# A nanobody against a bacterial glyoxalase-family protein

The target was a bacterial glyoxalase/fosfomycin resistance/dioxygenase domain-containing protein, possibly represented here by a single domain.

Target sequence: MIIPNLLVTDIEKSLSFYRDILGMELVVLVSPQKDVSFEGNGAGAAFATLEWKNQNNKNNEAQSGGQIMLQTAQSLADELPIYSSENSPTPSGTIYFRGLSPEIILNKVPQNIIVKGPLQQWYGMNELYLRDPDGYIICVGIPIGNAPQ

Starting nanobody: QVQLQESGGGLVQAGGSLRLSCAASGHTSRIKAIGWFRQAPGKEREFVGAIDWSDGSTSYADSVKDRFTISRDNAKNTVYLEMNNLKPEDTAVYYCAAMLAYPPGGFDEKFYRYWGQGTQVTVSS

Computed backbone of the complex, before any changes:
Amino acid sequence: MIIPNLLVTDIEKSLSFYRDILGMELVVLVSPQKDVSFEGNGAGAAFATLEWKNQNNKNNEAQSGGQIMLQTAQSLADELPIYSSENSPTPSGTIYFRGLSPEIILNKVPQNIIVKGPLQQWYGMNELYLRDPDGYIICVGIPIGNAPQ
Amino acid sequence: QVQLQESGGGLVQAGGSLRLSCAASGHTSRIKAIGWFRQAPGKEREFVGAIDWSDGSTSYADSVKDRFTISRDNAKNTVYLEMNNLKPEDTAVYYCAAMLAYPPGGFDEKFYRYWGQGTQVTVSS
């Protein structure tokens, strides 16, 4: 199991993207004072965990949703002194969220965060590329010919 | 929306054995760990042990290590706490709890979102 930890500037802004647009579920919030909660909008949070809910696949195998972590620069620097509390996100890769049809979320997506698509890729995926609040490039994709999710 | 129900508590003589059960229902696919905690009268609740849902690995508080065993029945969504060589100091209300996020670690009760109502274990001397 691999759980990415993304440096973010503002967890509340990140939740507006990952939870409210992509439909991820908030699992935990942690404050700078190490208070733990399981709900909220992320205002003033230092750390969050979100879960991607898998949809059933054609072979009926249960698949666990993945999780991602979000962490502020100050919180990350407190744990890993090699980082600075003044660090900003400098994304250089993409994260692929599989199992959601681009067409289902398209009316919730502001036009200015669409990087590419929707489009059908040569490798058999219908995809939409979005920019998150910190510049991370996020792909949402589903196999061509699946019912909308 | 995970529901947890403990069972199997009761009165037992010192040196005896008891097995507690924790039955999970609802959104059980979201569980990442099940922990056991206990609270004696007038004391703070303390960690007893936990089982990781992904690989079945277990951890225990030093006070119960080598006497208590946590196991899982995959078919029934049930976790067991087998308690052997019980001592009067083991008298407490025992709780099971569910953690839904992988980090942090398993011993800190504040990271457990869902809790059972507890079952009483009384060890007579």
């Amino acid at each position: 199991m691999i759980i990415p930890n993304l440096l973010v500037t503002d967890i509340e802004k990140s939740l507006s993207f990952y939870r409210d647009i992509l439909g991820m579920e908030l699992v935990v919030l942690v404050s700078p004072q190490k208070d733990v909660s399981f709900e909220g909008n992320g205002a003033g949070a230092a750390f969050a965990t979100l879960e991607w809910k898998n949809q059933n696949n054609k072979n009926n195998e249960a698949q666990s949703g993945g999780q991602i972590m979000l962490q502020t620069a100050q919180s990350l620097a407190d744990e890993l002194p090699i980082y600075s509390s003044e660090n900003s996100p400098t994304p250089s890769g993409t994260i692929y969220f599989r199992g959601l049809s681009p067409e289902i979320i398209l009316n919730k997506v502001p036009q200015n965060i669409i990087v590419k698509g929707p489009l059908q890729q040569w490798y058999g995926m219908n995809e939409l590329y979005l920019r998150d609040p910190d510049g991370y490039i996020i792909c949402v994709g589903i196999p061509i010919g699946n019912a909308p999710q | 929306q995970v529901q947890l129900q403990e069972s199997g508590g009761g009165l037992v003589q010192a040196g005896g054995s008891l097995r507690l059960s924790c039955a999970a229902s609802g959104h059980t696919s979201r569980i990442k760990a099940i922990g056991w905690f206990r609270q004696a009268p007038g004391k703070e609740r303390e960690f007893v042990g936990a089982i990781d849902w992904s690989d079945g690995s277990t951890s225990y508080a030093d006070s119960v290590k080598d006497r208590f065993t946590i196991s899982r029945d995959n078919a029934k969504n049930t976790v067991y706490l087998e308690m052997n060589n019980l001592k009067p100091e083991d008298t407490a209300v025992y709780y099971c709890a569910a953690m839904l996020a992988y980090p942090p670690g398993g011993f800190d009760e504040k990271f457990y979102r869902y809790w059972g109502q507890g079952t009483q274990v009384t060890v007579s001397s």

Residues are numbered sequentially along each chain, without an antibody numbering scheme. All structures were computed, and every statement about binding is a prediction drawn from a modeled interface, with nothing measured.

The site lay mainly on the target's strands, which presented nonpolar residues (Val27, Val28, Val36, Met69) alongside polar ones (Glu25, Glu51, Lys53, Gln67). Loops supplied Met1, Ile3 and Phe38. The nanobody met this surface with CDR1 and CDR3. Each variant carried swaps in the nanobody and was compared with the parent sequence, the best design up to that point.

## 1. L100A + P103I

In CDR3, Leu100 made a backbone hydrogen bond to the target's Gln67, and Pro103 rested on its Met69. At first pass, the pair was predicted to be roughly neutral for binding, and the parent stayed.

Ala100 kept the hydrogen bond, which needs no particular side chain, while Ile103 lay against the target's Val28. The binder's Tyr102 gained contact with Gln67, and its Arg30 lost a salt bridge to the target's Glu51. Gains and losses may have canceled.

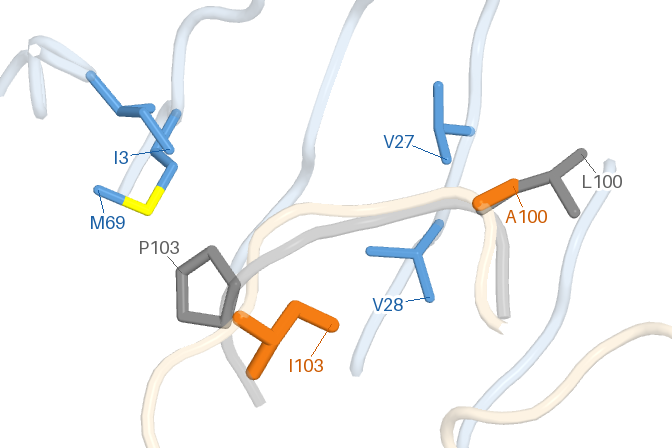
L100A + P103I near Ile3, Val27, Val28 and Met69, with old side chains gray, new ones orange and target residues blue. Here and below, any dashes link polar atoms that lie close in one sampled model; the description keeps to bonds found in a majority of the models.

## 2. R30D + A33Y

In CDR1, Arg30 formed salt bridges with the target's Glu25 and Glu51, while Ala33 had no lasting contact. This variant was expected to bind more tightly than the parent, and both swaps were carried forward.

Asp30 paired with the target's Lys53 but sat close to the two glutamates, which should repel it. Tyr33 made no stable contact. The new ion pair may have helped, or tyrosine may have supported the loops indirectly; neither swap was tested alone.

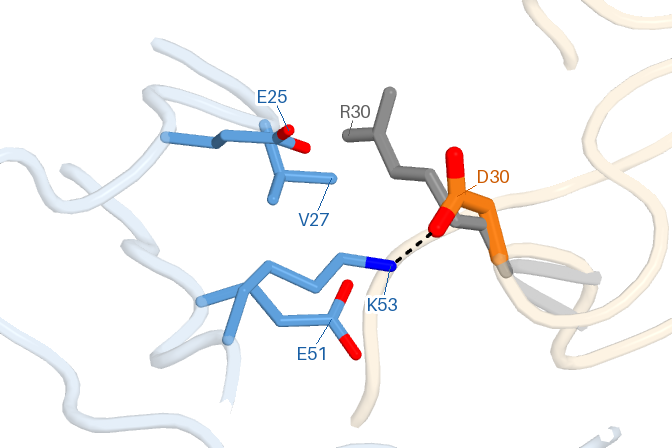
R30D beside the target's Glu25, Val27, Glu51 and Lys53.

## 3. G26E + R113Y

Gly26 in CDR1 had no regular partner on the target, and Arg113 in CDR3 leaned on the target's Phe38. Against the parent, the variant ranked far lower for predicted binding and was dropped.

No reliable pose emerged. Losing glycine's flexibility or arginine's charge could each have been responsible.

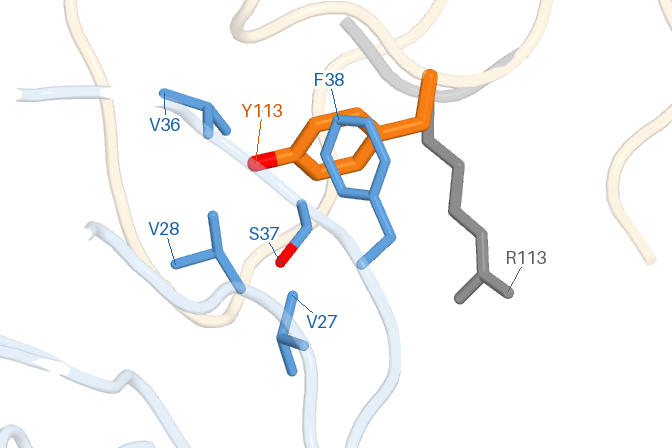
R113Y laid onto the parent's pose, near the target's Val36, Ser37 and Phe38.

## 4. L100Q + K110M

Leu100 bonded through its backbone to the target's Gln67, and Lys110, also in CDR3, lay on the target's Val36. The prediction was that these swaps hurt binding badly, so neither was kept.

Gln100 and Met110 preserved both contacts, but the binder's Ala101 lost its packing against the target's Val27 and Val28. The loop may have shifted, although these contacts hardly explained so large a decline.

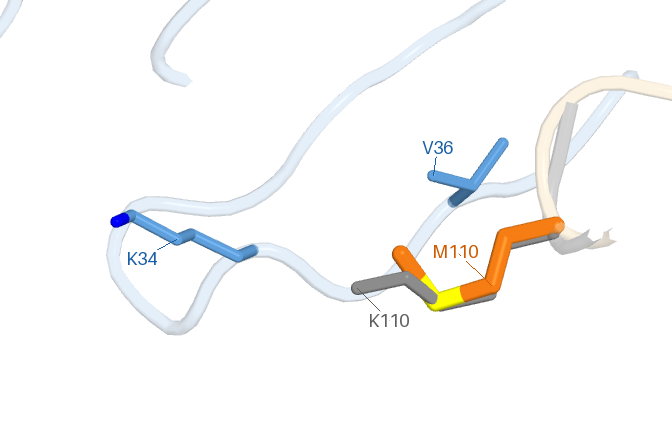
K110M beside the target's Lys34 and Val36.

## 5. P103T

Pro103 sat against the target's Met69. The threonine variant was expected to hold the target more tightly, and it became the parent sequence.

Thr103 only brushed the target's Ile3, Thr49 and Met69, and Ala101 lost its packing on Val27 and Val28, so added contact did not explain the gain. Removing proline's ring may have let CDR3 settle more comfortably. The same Ala101 loss had accompanied the opposite outcome in variant 4, making it a poor guide.

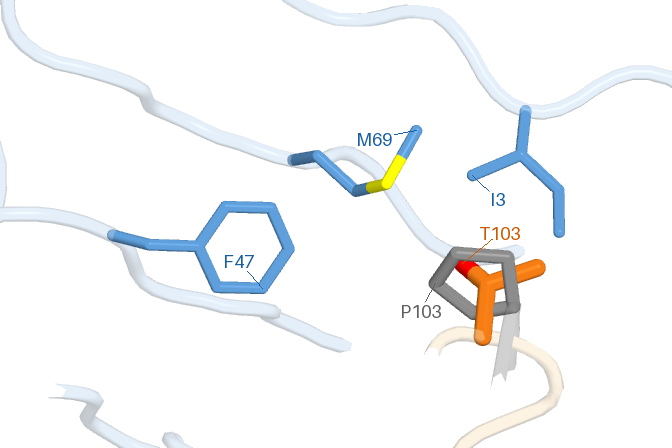
P103T among the target's Ile3, Phe47 and Met69.

## 6. A101R + R113M

Ala101 grazed the target's Val27, Val28, Thr49 and Gln67. Arg113 lay on Phe38 and, in this parent, formed a salt bridge with the target's Glu39. The variant placed far below the parent in predicted binding and was set aside.

Its pose was too uncertain to interpret. Arginine may have been too large for position 101, and methionine at 113 could not have maintained the ion pair.

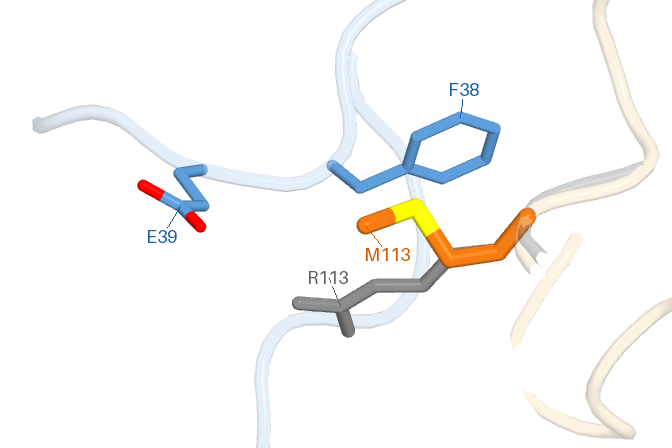
R113M laid onto the parent's pose, beside the target's Phe38 and Glu39.

## 7. D30S + Y102N

Asp30 paired with the target's Lys53, near Glu25 and Glu51. Tyr102 in CDR3 covered the target's Met1, Ile3 and Gln67 and made a backbone hydrogen bond to Gln67. The swaps appeared very harmful to modeled binding and were discarded.

The model found no dependable arrangement. Removing a salt bridge and a broad aromatic surface together plausibly cost too much, but their shares could not be separated.

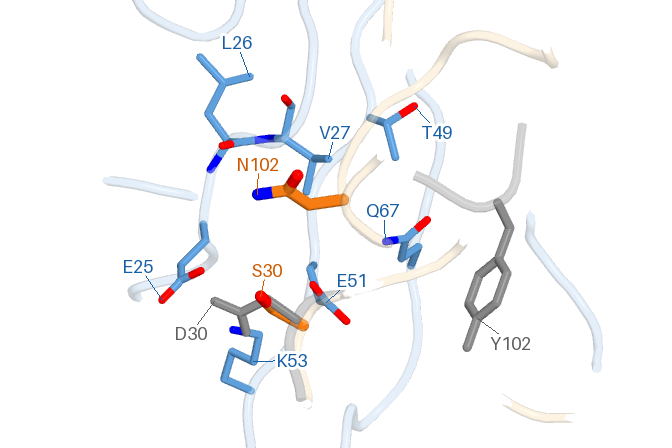
D30S + Y102N laid onto the parent's pose, with the target's Glu25, Glu51, Lys53 and Gln67.

## 8. S29I + Y112R

Ser29 in CDR1 lightly touched the target's Ala62, as Tyr112 in CDR3 did its Phe38. This variant was expected to bind much less tightly, and the parent stood.

No trustworthy pose resulted. Such faint original contacts explained little, and either residue may have mattered more for loop shape.

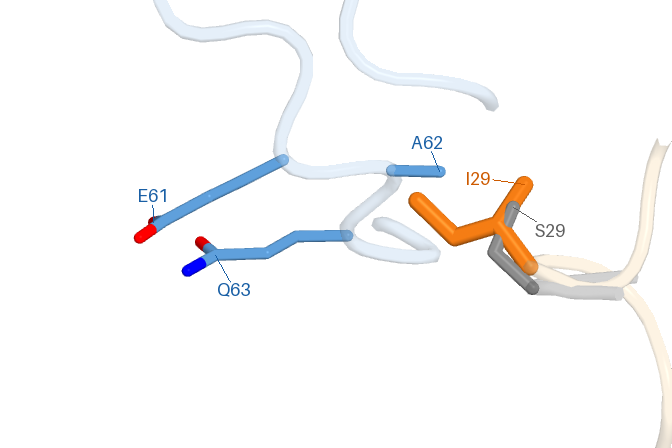
S29I laid onto the parent's pose, near the target's Glu61, Ala62 and Gln63.

## 9. S29Y + L100W

Ser29 skimmed the target's Ala62, and Leu100 held the backbone bond to Gln67. Compared with the parent, the variant ranked much lower for computed binding and was not retained.

Tyr29 found no steady partner. Trp100 kept the bond and packed against the target's Val27, as Ala101 now did too. The extra contact brought no net benefit, perhaps because the large rings strained the loops.

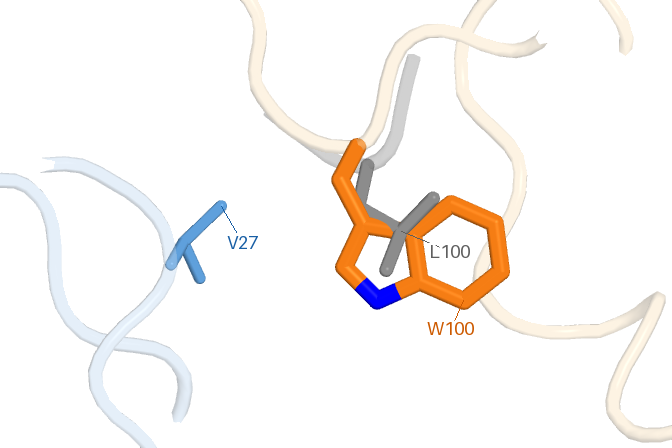
L100W beside the target's Val27.

## 10. D30E + L100D

Asp30 bridged to the target's Lys53 beside its two glutamates, while the backbone of Leu100 bonded to Gln67. The pair was predicted to weaken binding severely and was rejected.

The pose was uncertain. A longer acid at 30 may have met more repulsion, and aspartate at 100 would have put a charge near the target's nonpolar Val27.

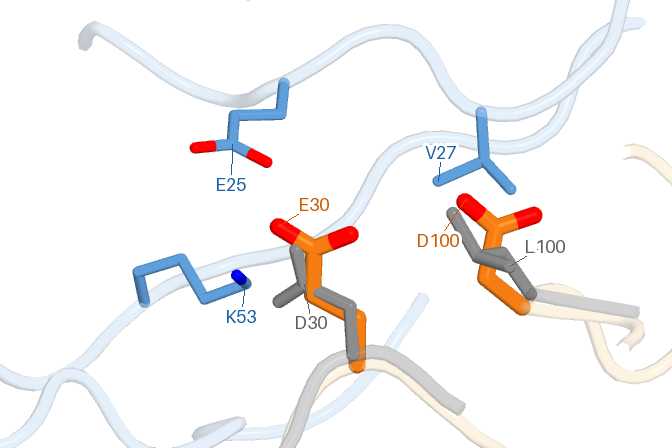
L100D + D30E near the target's Glu25, Val27 and Lys53.

## 11. L100H + A101W

Leu100 bonded to the target's Gln67, and Ala101 made glancing contact with Val27, Val28, Thr49 and Gln67. The variant was expected to bind far more weakly than the parent, which remained in place.

No convincing complex formed in the model. Two adjacent rings may have crowded a stretch of CDR3 that ran close to the target's strands.

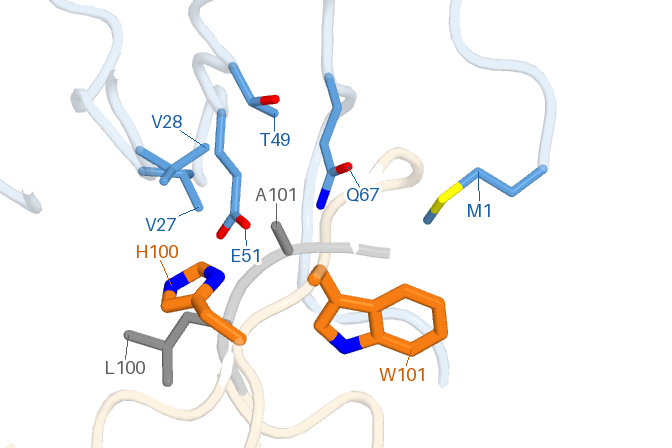
L100H + A101W with the target's Val27, Val28, Thr49 and Gln67.

## 12. L100M + R113E

Leu100 supplied the backbone bond to Gln67, and Arg113 engaged the target's Phe38 and Glu39. In predicted binding the variant ranked far behind the parent, and it went no further.

Met100 kept the bond, and Ala101 gained packing on Val27. Glu113 still lay on Phe38, but the salt bridge was gone. Reversing the charge near Glu39 was a likely cost, though methionine could have contributed.

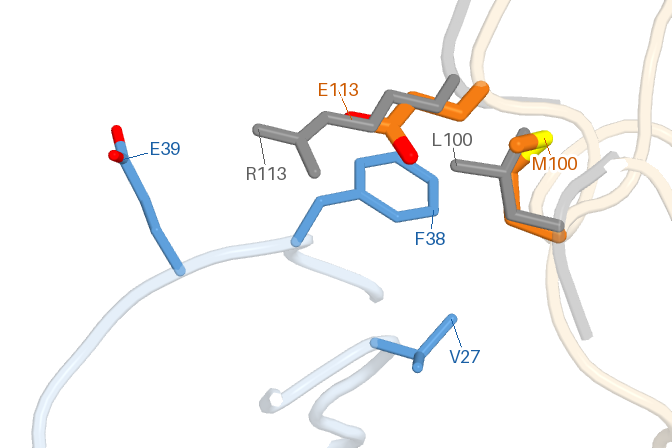
L100M + R113E near the target's Val27, Phe38 and Glu39.

## 13. D52L + T103L

Asp52 in CDR2 had no persistent target contact, and Thr103 only just reached the target's Ile3, Thr49 and Met69. The swaps were predicted to help binding, and both entered the parent sequence.

Leu103 packed against Ile3 and Met69, a natural match for a longer nonpolar side chain. Leu52 made no steady contact. The packing was the more visible explanation, but an indirect effect from position 52 remained possible.

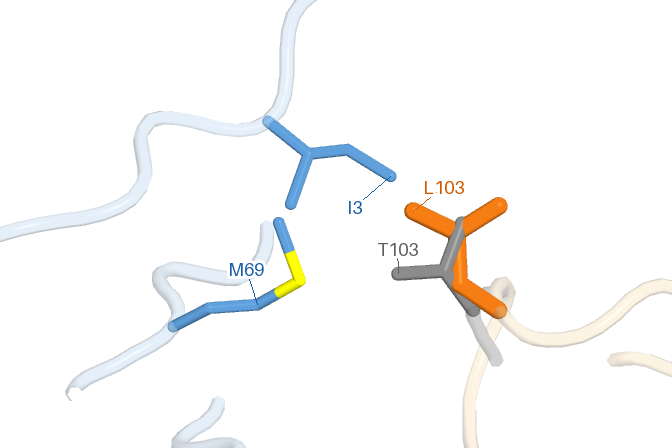
T103L beside the target's Ile3 and Met69.

## 14. F111Y

Phe111 in CDR3 lay across the target's Val28, Val30 and Val36. The tyrosine variant was expected to bind about as well as the parent and was not adopted.

Tyr111 kept Val28 and Val36 but no longer packed on Val30. The ring apparently did the work, with the valines offering its new hydroxyl no partner.

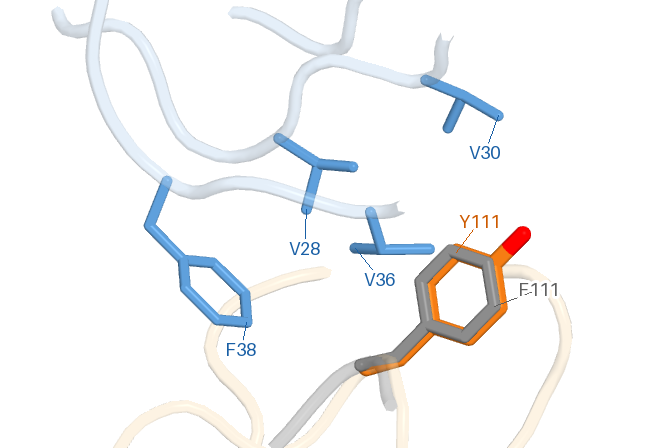
F111Y among the target's Val28, Val30, Val36 and Phe38.

## 15. R113S

In this parent, Arg113 rested on the target's Phe38 without a steady salt bridge. The variant ranked far lower for predicted binding and was left behind.

Ser113 still touched Phe38, and Ala101 gained contact with the target's Thr49. This lone swap showed that, in the model, touching Phe38 was not enough. Arginine probably contributed both its long, flat-ended side chain and a positive charge near Glu39, consistent with the losses that accompanied tyrosine, methionine and glutamate here.

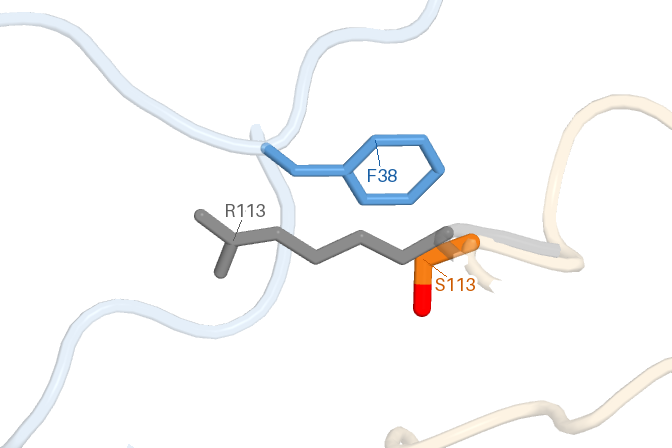
R113S beside the target's Phe38.

## 16. A101Y + Y112F

Ala101 brushed the target's Val27, Thr49 and Gln67, and Tyr112 grazed its Phe38. The pair was predicted to impair binding greatly, leaving the parent unchanged.

Phe112 kept its light contact, and Tyr101 packed on Val27 and Val28. However, Tyr102 lost its backbone bond to Gln67, and Leu103 came away from Ile3 and Met69. The bulk at 101 probably displaced its neighbors, although that swap was not isolated.

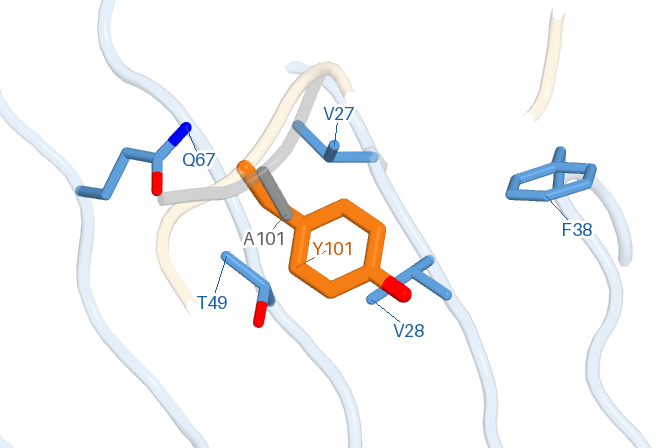
A101Y with the target's Val27, Val28, Phe38, Thr49 and Gln67.

## What the target favors

The best design was variant 13, which differed from the start by R30D + A33Y + D52L + P103L. It ranked far above the starting nanobody for predicted binding, with a confidently modeled interface.

Final sequence: QVQLQESGGGLVQAGGSLRLSCAASGHTSDIKYIGWFRQAPGKEREFVGAILWSDGSTSYADSVKDRFTISRDNAKNTVYLEMNNLKPEDTAVYYCAAMLAYLPGGFDEKFYRYWGQGTQVTVSS

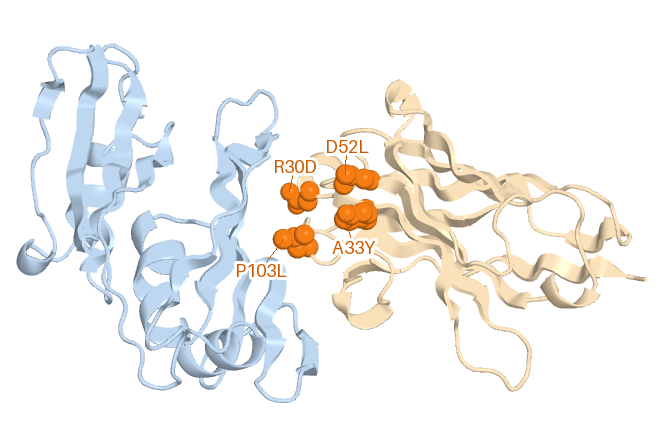
The final complex, with the target pale blue, the binder pale orange and side chains that differ from the start as orange spheres.

The predictions favor a CDR3 that lays nonpolar side chains on the target while positions 100 and 102 make backbone hydrogen bonds to Gln67. They support Tyr102 over the target's Met1 and Ile3, leucine at 103 against Ile3 and Met69, Lys110 on Val36, and phenylalanine or tyrosine at 111 on the valine patch. Arginine at 113, against Phe38, is the clearest preference. In CDR1, the favored design pairs Asp30 with the target's Lys53 and Lys32 with its Glu51.

The predictions argue against replacing Arg113 or enlarging Ala101. At position 100, only alanine matched leucine, while polar, aromatic and methionine replacements accompanied large losses. The evidence at 100 and 101 comes entirely from paired swaps, so it is tentative. Overall, the models favor keeping CDR3 seated along the strands over adding bulk to gain contacts.